# Nanobody designs against a Vibrio Cro/Cl family transcriptional regulator

Target, a Cro/Cl family transcriptional regulator from Vibrio: MNKLREFLNGLSPIDQSQFATDCGTTIASLRTAISKKSKLGAALCMKIEVQSHQKVTRLDLLSTTDCLAIWPNEFNRSNLELNL

Starting nanobody (numbered sequentially, like the target): EVQLVESGGGLVQPGGSLRLSCAASGRTSSLKEYGWFRQAPGKGRELVASIPSTTTITYYPDSVEGRFTISRDNAKRMVYLQMNSLRAEDTAVYYCAAVEEPNLRFTFDYWGQGTQVTVSS

Backbone model:
Amino acid sequence: MNKLREFLNGLSPIDQSQFATDCGTTIASLRTAISKKSKLGAALCMKIEVQSHQKVTRLDLLSTTDCLAIWPNEFNRSNLELNL
Amino acid sequence: EVQLVESGGGLVQPGGSLRLSCAASGRTSSLKEYGWFRQAPGKGRELVASIPSTTTITYYPDSVEGRFTISRDNAKRMVYLQMNSLRAEDTAVYYCAAVEEPNLRFTFDYWGQGTQVTVSS
Repeated sequence: MNKLREFLNGLSPIDQSQFATDCGTTIASLRTAISKKSKLGAALCMKIEVQSHQKVTRLDLLSTTDCLAIWPNEFNRSNLELNL
Repeated sequence: EVQLVESGGGLVQPGGSLRLSCAASGRTSSLKEYGWFRQAPGKGRELVASIPSTTTITYYPDSVEGRFTISRDNAKRMVYLQMNSLRAEDTAVYYCAAVEEPNLRFTFDYWGQGTQVTVSS
């Protein structure tokens, strides 16, 4: 969540609101989730990664455990190099 | 239905600058991201800049970061690429592209015909 906060703080207020809209949410909702350290849904995490051009990734937003559970094909392949 | 037309290519000396323009026409309201790609002889196309239609959150690969700047003018339906400090390795055909659904692979739906940029002494 610190990466998301820093990313948003680097944007103009207009870009902050539009970024949130492009992710399917609001800037107020993102700011509330950051403040309360709330877990973001999988779809929103993916939209943030796409819309930020990977400046904020799914691993910046969710734990490794959550990413492995939600996207096993994308993250299991990375971890298989360590376990083979 | 969507057409993209590039202009501004040409011959330039190393260290010089060029500004490419891309005119978008047709049903452009669904387009969510624009990009510039280049293709050198014998190589695949590579992305050199992208910009959303709604924000200024840009992307550049390391090879051009700090030298190239993408911008847009939504009122004129124009996308620009300012290329500074040009090098011989920047010689390529440059393509404007647009996409309805941005994605992590930078796959784009619509393409211009390209404009040649040649950096030579």

All structures and outcomes here were computed rather than measured, so real binding may differ.

## S50P + T58L + P102L

With S50P + T58L + P102L, predicted binding was much weaker, and no reliable pose emerged. Binder Ser50 had grazed target His53, Thr58 had made a backbone hydrogen bond to target Lys55, and Pro102 had brushed target Val50 and Gln51. Proline restricts the backbone and may have distorted CDR2, though no substitution was tested alone.

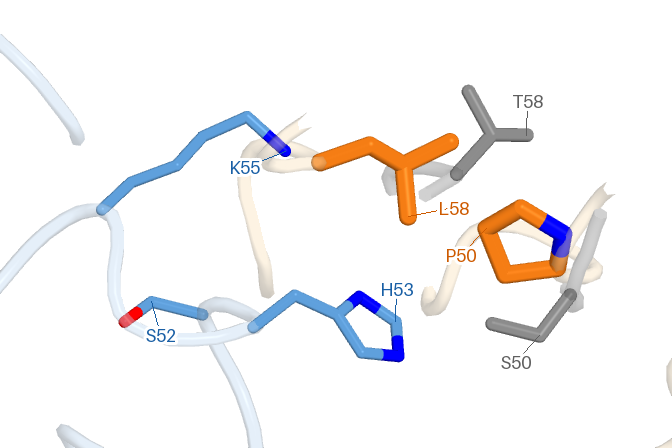
T58L and S50P near target Ser52, His53 and Lys55, with old side chains gray, new ones orange and target residues blue. Here and below, any dashes link polar atoms that lie close in one sampled model; the text follows the consensus of the predictions, so the two can differ.

## S50N + P102A

S50N + P102A was predicted to be very damaging and left the pose uncertain. Both original residues had touched the target only lightly, so lost contacts explained little. Asparagine may have been too large beside target His53, or alanine may have loosened CDR3.

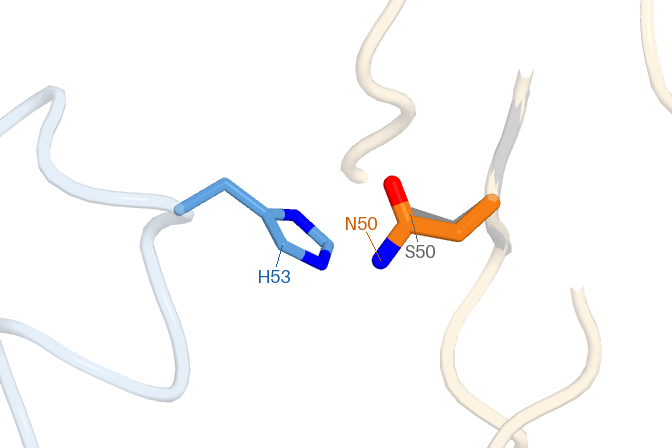
S50N beside target His53.

## E33D + T54P + I57V

E33D + T54P + I57V made the modelled interface deteriorate sharply, with no dependable pose. Binder Glu33 in CDR1 had hydrogen-bonded to target His53. In CDR2, Thr54 had hydrogen-bonded to target Asp22, which proline cannot do, and Ile57 had rested against target Phe7, Leu11, Phe19 and Ser52, a largely hydrophobic patch that valine might underfill.

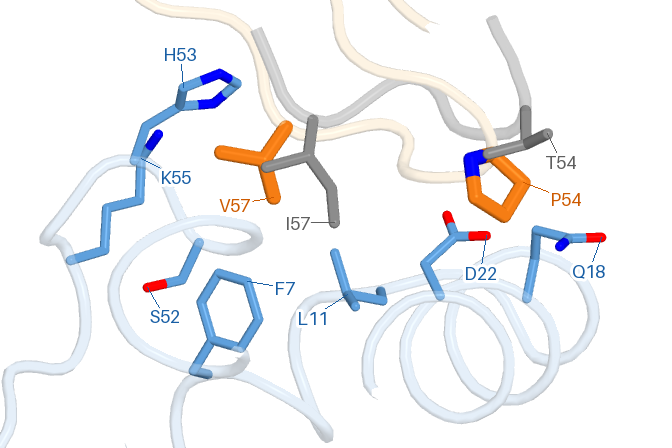
I57V and T54P with target Phe7, Leu11, Gln18, Asp22 and Ser52.

## P102S + L104Y + F106K

The CDR3 substitutions P102S + L104Y + F106K greatly weakened predicted binding, and the complex could not be modelled with confidence. Binder Leu104 had nestled against target Met46, Glu49, Val50 and Gln54, and Phe106 against target His53. A bulkier tyrosine and a charged lysine may have suited those surfaces poorly.

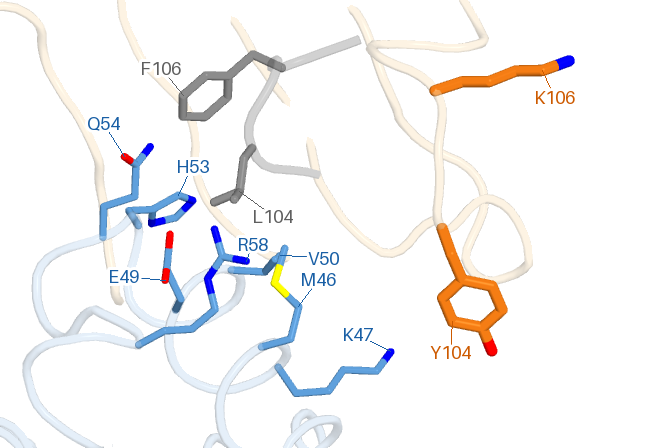
L104Y and F106K with target Met46, Glu49, Val50, His53 and Gln54.

## P52L + T54R + V99T

P52L + T54R + V99T was predicted to be advantageous and became the working design. Binder Leu52 kept proline's contact with target His53 and also reached target Gln51. Arg54 stayed against target Gln18 and replaced threonine's hydrogen bond to target Asp22 with a salt bridge. Position 99 had no lasting contact before or after.

Nearby, binder Thr56 gained a backbone hydrogen bond to target Asp15, and Ile57 traded its backbone bond to target His53 for packing. The charge pairing and leucine's longer reach were plausible, but inseparable, sources of the gain.

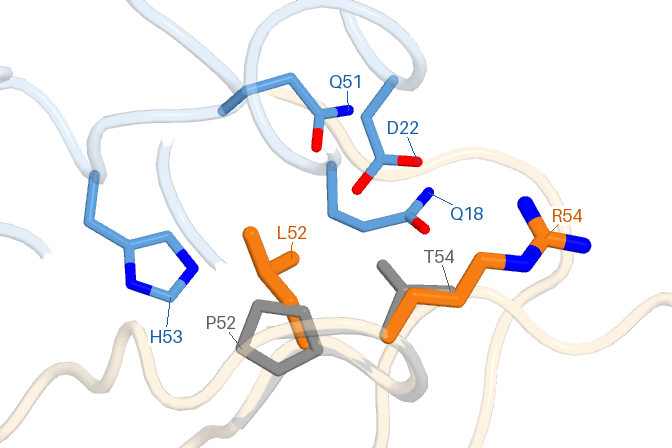
T54R and P52L with target Gln18, Asp22, Gln51 and His53.

## E33D + N103S

The substitutions E33D + N103S improved the modelled interface and were carried forward. Binder Asp33 kept the hydrogen bond to target His53, while Ser103, like asparagine, only skimmed target Val50. Binder Ser50 now also hydrogen-bonded to that histidine, perhaps because the shorter acid let it sit closer. E33D was therefore an unlikely sole cause of the loss with T54P + I57V.

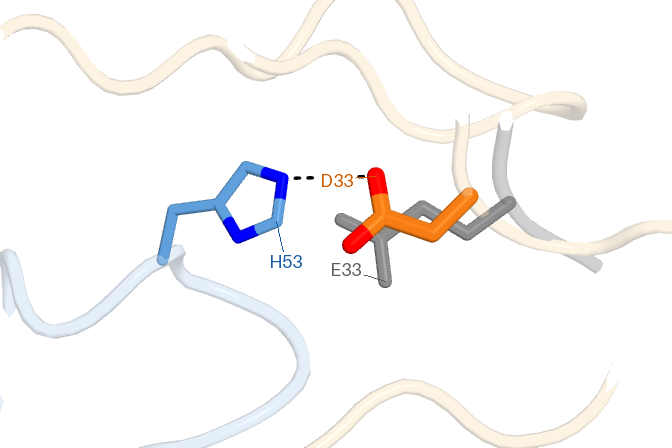
E33D beside target His53.

## T55S + F106G

Predicted binding after T55S + F106G was far weaker than for the working design, and the pose was unreliable. Binder Thr55 had lain against target Asp15 and Gln18, and Phe106 against target His53. Removing a methyl group and an entire aromatic side chain probably cost packing.

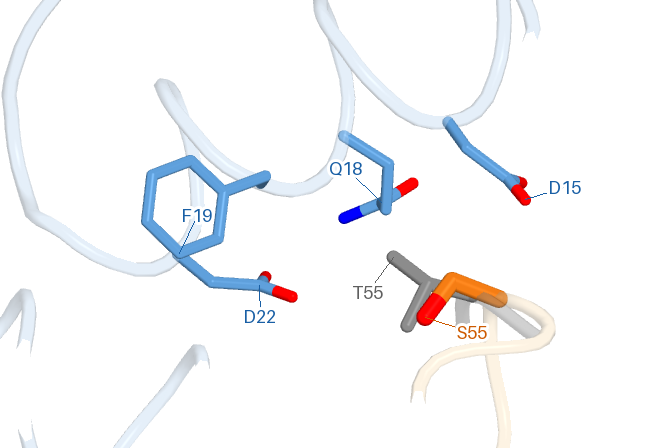
T55S with target Asp15, Gln18, Phe19 and Asp22.

## S50H + T55Y + I57V

For S50H + T55Y + I57V, the prediction was severe damage, with no trustworthy pose. Histidine removed the binder hydroxyl that had bonded to target His53, and tyrosine may have crowded target Gln18. Valine again shortened the binder side chain facing target Phe7 and Leu11.

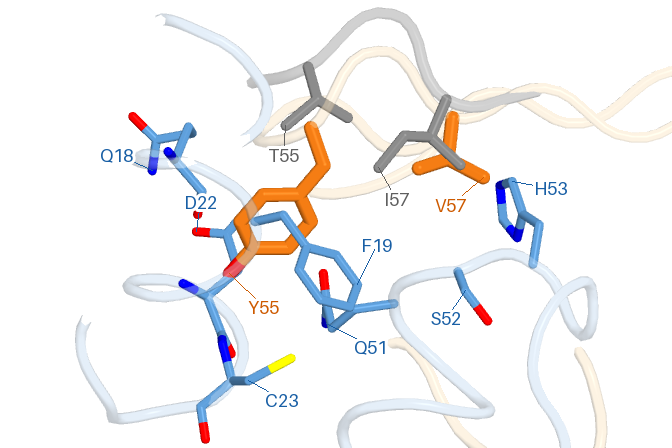
I57V and T55Y with target Gln18, Phe19, Ser52 and His53.

## S50K + T55K + L104F

Under S50K + T55K + L104F, the modelled interface deteriorated badly and no clear pose remained. Long, charged lysines replaced the binder's small residues beside target His53 and Gln18. Phenylalanine was hydrophobic like Leu104, but its flat ring may have fitted poorly against target Met46 and Val50.

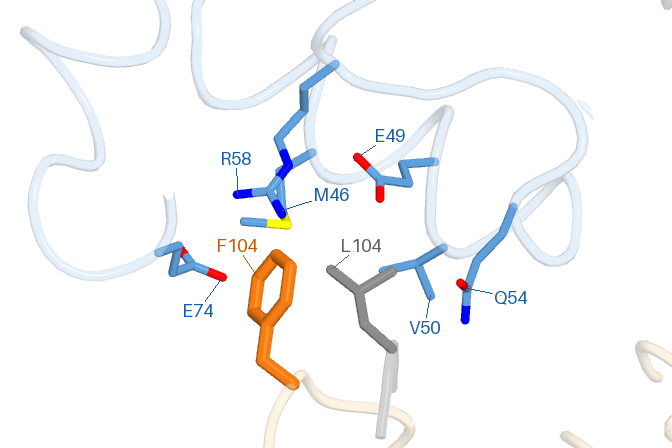
L104F with target Met46, Glu49, Val50 and Gln54.

## P102I + S103T

P102I + S103T was predicted to be tolerated, with little change, and was not kept. Binder Ile102 packed against target Val50, which proline had only grazed, while Thr103 lost serine's faint contact with it. Proline was evidently not essential at this edge of the interface.

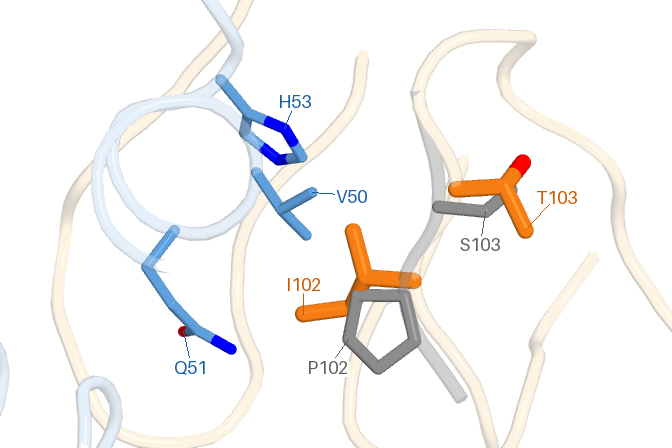
P102I and S103T with target Val50, Gln51 and His53.

## R54N + I57M

R54N + I57M left predicted binding much weaker and the pose in doubt. Neutral asparagine could not replace binder Arg54's salt bridge to target Asp22. Methionine, though hydrophobic, is unbranched and more flexible than Ile57, and may have sat less snugly against target Phe7 and Leu11.

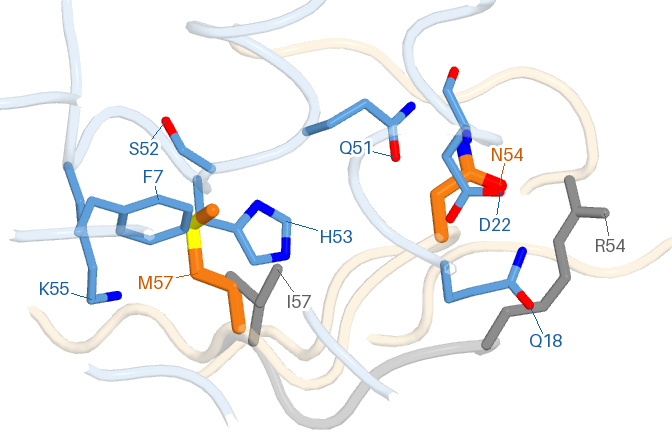
I57M and R54N with target Phe7, Gln18, Asp22 and Ser52.

## S53A + T56S

With S53A + T56S, predicted binding was stronger, and this became the working design. Binder position 53 made no steady contact either way, and Ser56 lost threonine's hydrogen bonds to target Asp15. Binder Thr55 picked up target Phe19, but Ile57 lost its packing with target Phe19 and His53, and Leu104 lost a backbone bond to target Gln54. These contacts did not account for the gain.

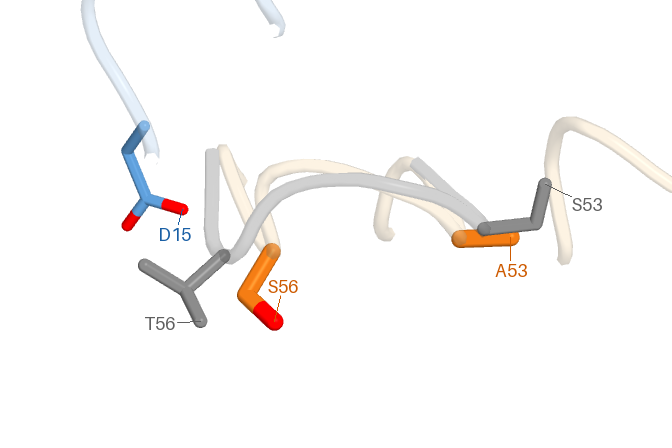
T56S and S53A, shown with target Asp15.

## L52H + P102H + F106N

The combination L52H + P102H + F106N was predicted to be highly damaging, yielding no credible pose. Binder Leu52 had packed against target Gln51 and His53, whereas Pro102 and, by now, Phe106 made only glancing contacts. Histidine may have been too polar or rigid to stand in for leucine, though the CDR3 changes could also have contributed.

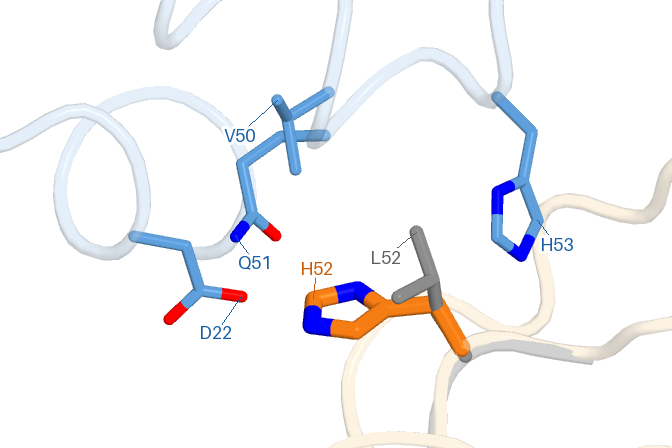
L52H with target Asp22, Val50, Gln51 and His53.

## T58L + F106Y

T58L + F106Y caused a steep deterioration of the modelled interface, and the binder could not be placed reliably. Binder Thr58 had bonded to target Lys55 through the backbone, which leucine could in principle retain, and Phe106 had only brushed target His53 and Gln54. The contacts offered no clear explanation.

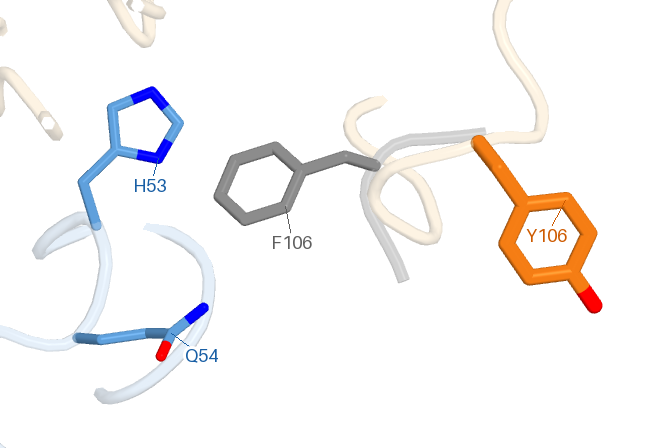
F106Y with target His53 and Gln54.

## T55S + P102V

Introducing T55S + P102V made predicted binding far weaker, with no settled pose. Binder Thr55 had leaned on target Gln18 and Phe19, while Pro102 had just reached target Val50 and Gln51. Since the similar P102I had been tolerated and T55S had appeared in an earlier loss, threonine's missing methyl group was the likelier cause.

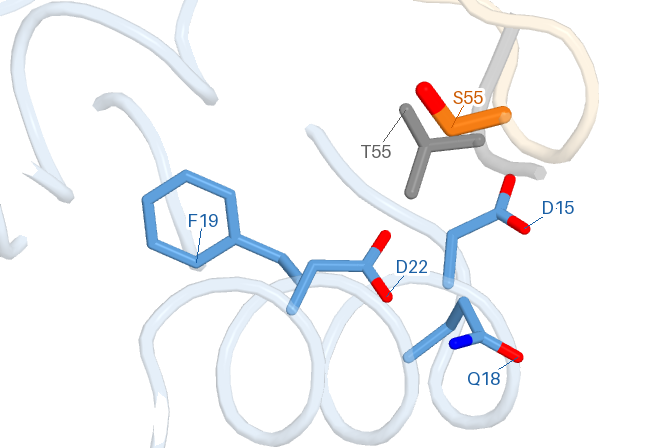
T55S with target Asp15, Gln18, Phe19 and Asp22.

## Y59A + L104D

Y59A + L104D was predicted to do heavy damage and moved the binder into a different pose. Binder Tyr59 had covered target His53 and Gln54, but Ala59 lay against target Met46 and Lys47. Asp104 left leucine's site and merely grazed target Ser29. An acid was probably unwelcome among target Met46, Val50 and the like-charged Glu49.

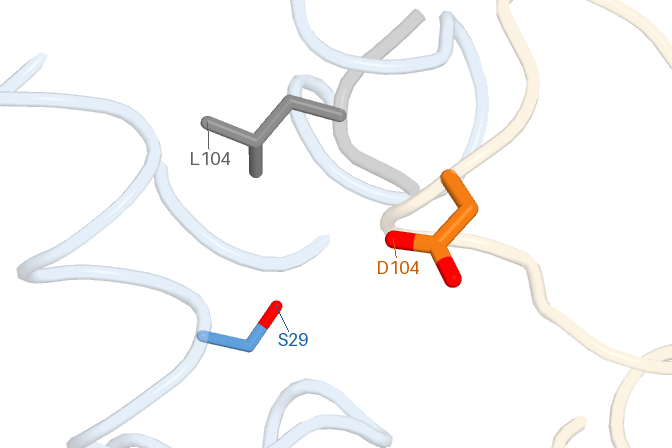
L104D near target Ser29.

## Y59F + L104A

After Y59F + L104A, the modelled interface deteriorated, though the pose held. Binder Phe59 kept target His53 but lost target Gln54. Ala104 made a backbone hydrogen bond to target Gln54 but gave up leucine's packing, including that with target Met46 and Val50. Binder Phe106 settled against target His53 and Gln54, apparently without making up the loss.

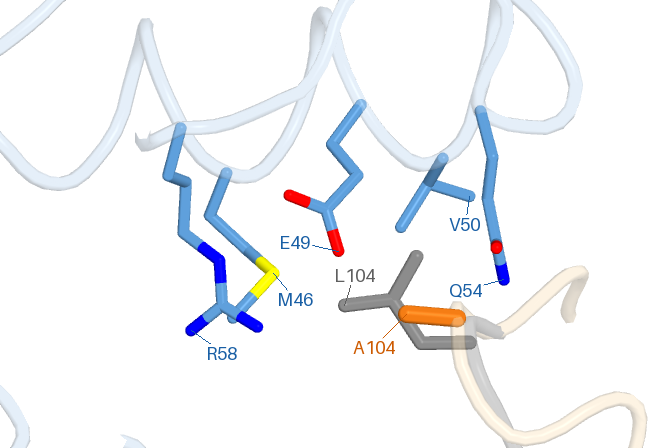
L104A with target Met46, Glu49, Val50 and Gln54.

## D33Y + R54K + F106Y

Predicted binding with D33Y + R54K + F106Y was much weaker, and no convincing pose was found. Tyrosine replaced the small binder acid bonded to target His53, and a second tyrosine added a hydroxyl nearby, possibly crowding the site. Lysine kept binder Arg54's charge but may have paired less well with target Asp22.

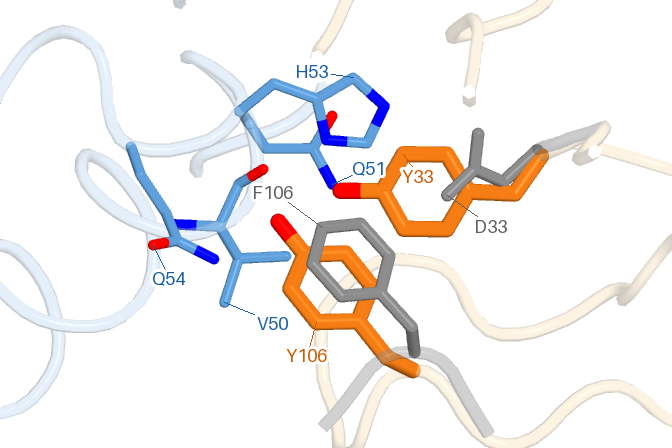
F106Y and D33Y with target Val50, Gln51, His53 and Gln54.

## Final design

The best design came from the S53A + T56S step and carried E33D + P52L + S53A + T54R + T56S + V99T + N103S. Its predicted binding was far stronger than at the start, and its interface was modelled with confidence.

Final sequence: EVQLVESGGGLVQPGGSLRLSCAASGRTSSLKDYGWFRQAPGKGRELVASILARTSITYYPDSVEGRFTISRDNAKRMVYLQMNSLRAEDTAVYYCAATEEPSLRFTFDYWGQGTQVTVSS

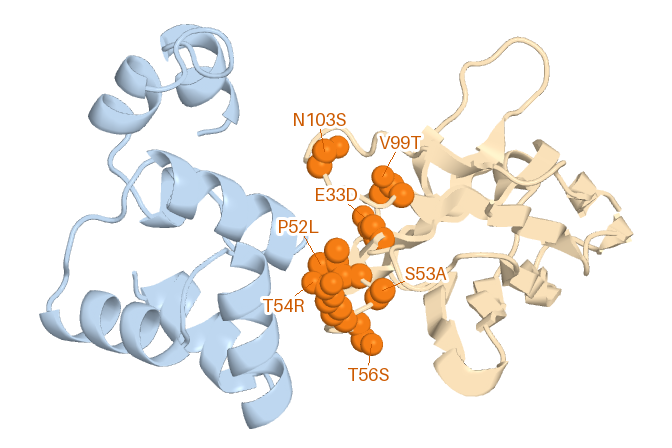
The whole final complex, with the target pale blue, the binder pale orange and side chains that differ from the start as orange spheres.

## What the predictions favor

The predictions favored surrounding target His53 with small hydrogen-bonding side chains, binder Asp33 and Ser50, and with packing from Leu52 and Tyr59. Along the target's Gln18 to Asp22 helix, they favored binder Arg54 for the salt bridge and a compact, branched Thr55. Binder Ile57 suited target Phe7 and Leu11, Thr58 made the backbone bond to target Lys55, and Leu104 supplied a medium-sized aliphatic group for target Met46 and Val50. Binder positions 102 and 103 allowed some variation.

The predictions disfavored enlarging binder Ser50, replacing Thr55, Ile57, Thr58 or Phe106, and putting an aromatic, acidic or very small residue at position 104. Because substitutions always came in groups, each of these preferences remained an inference.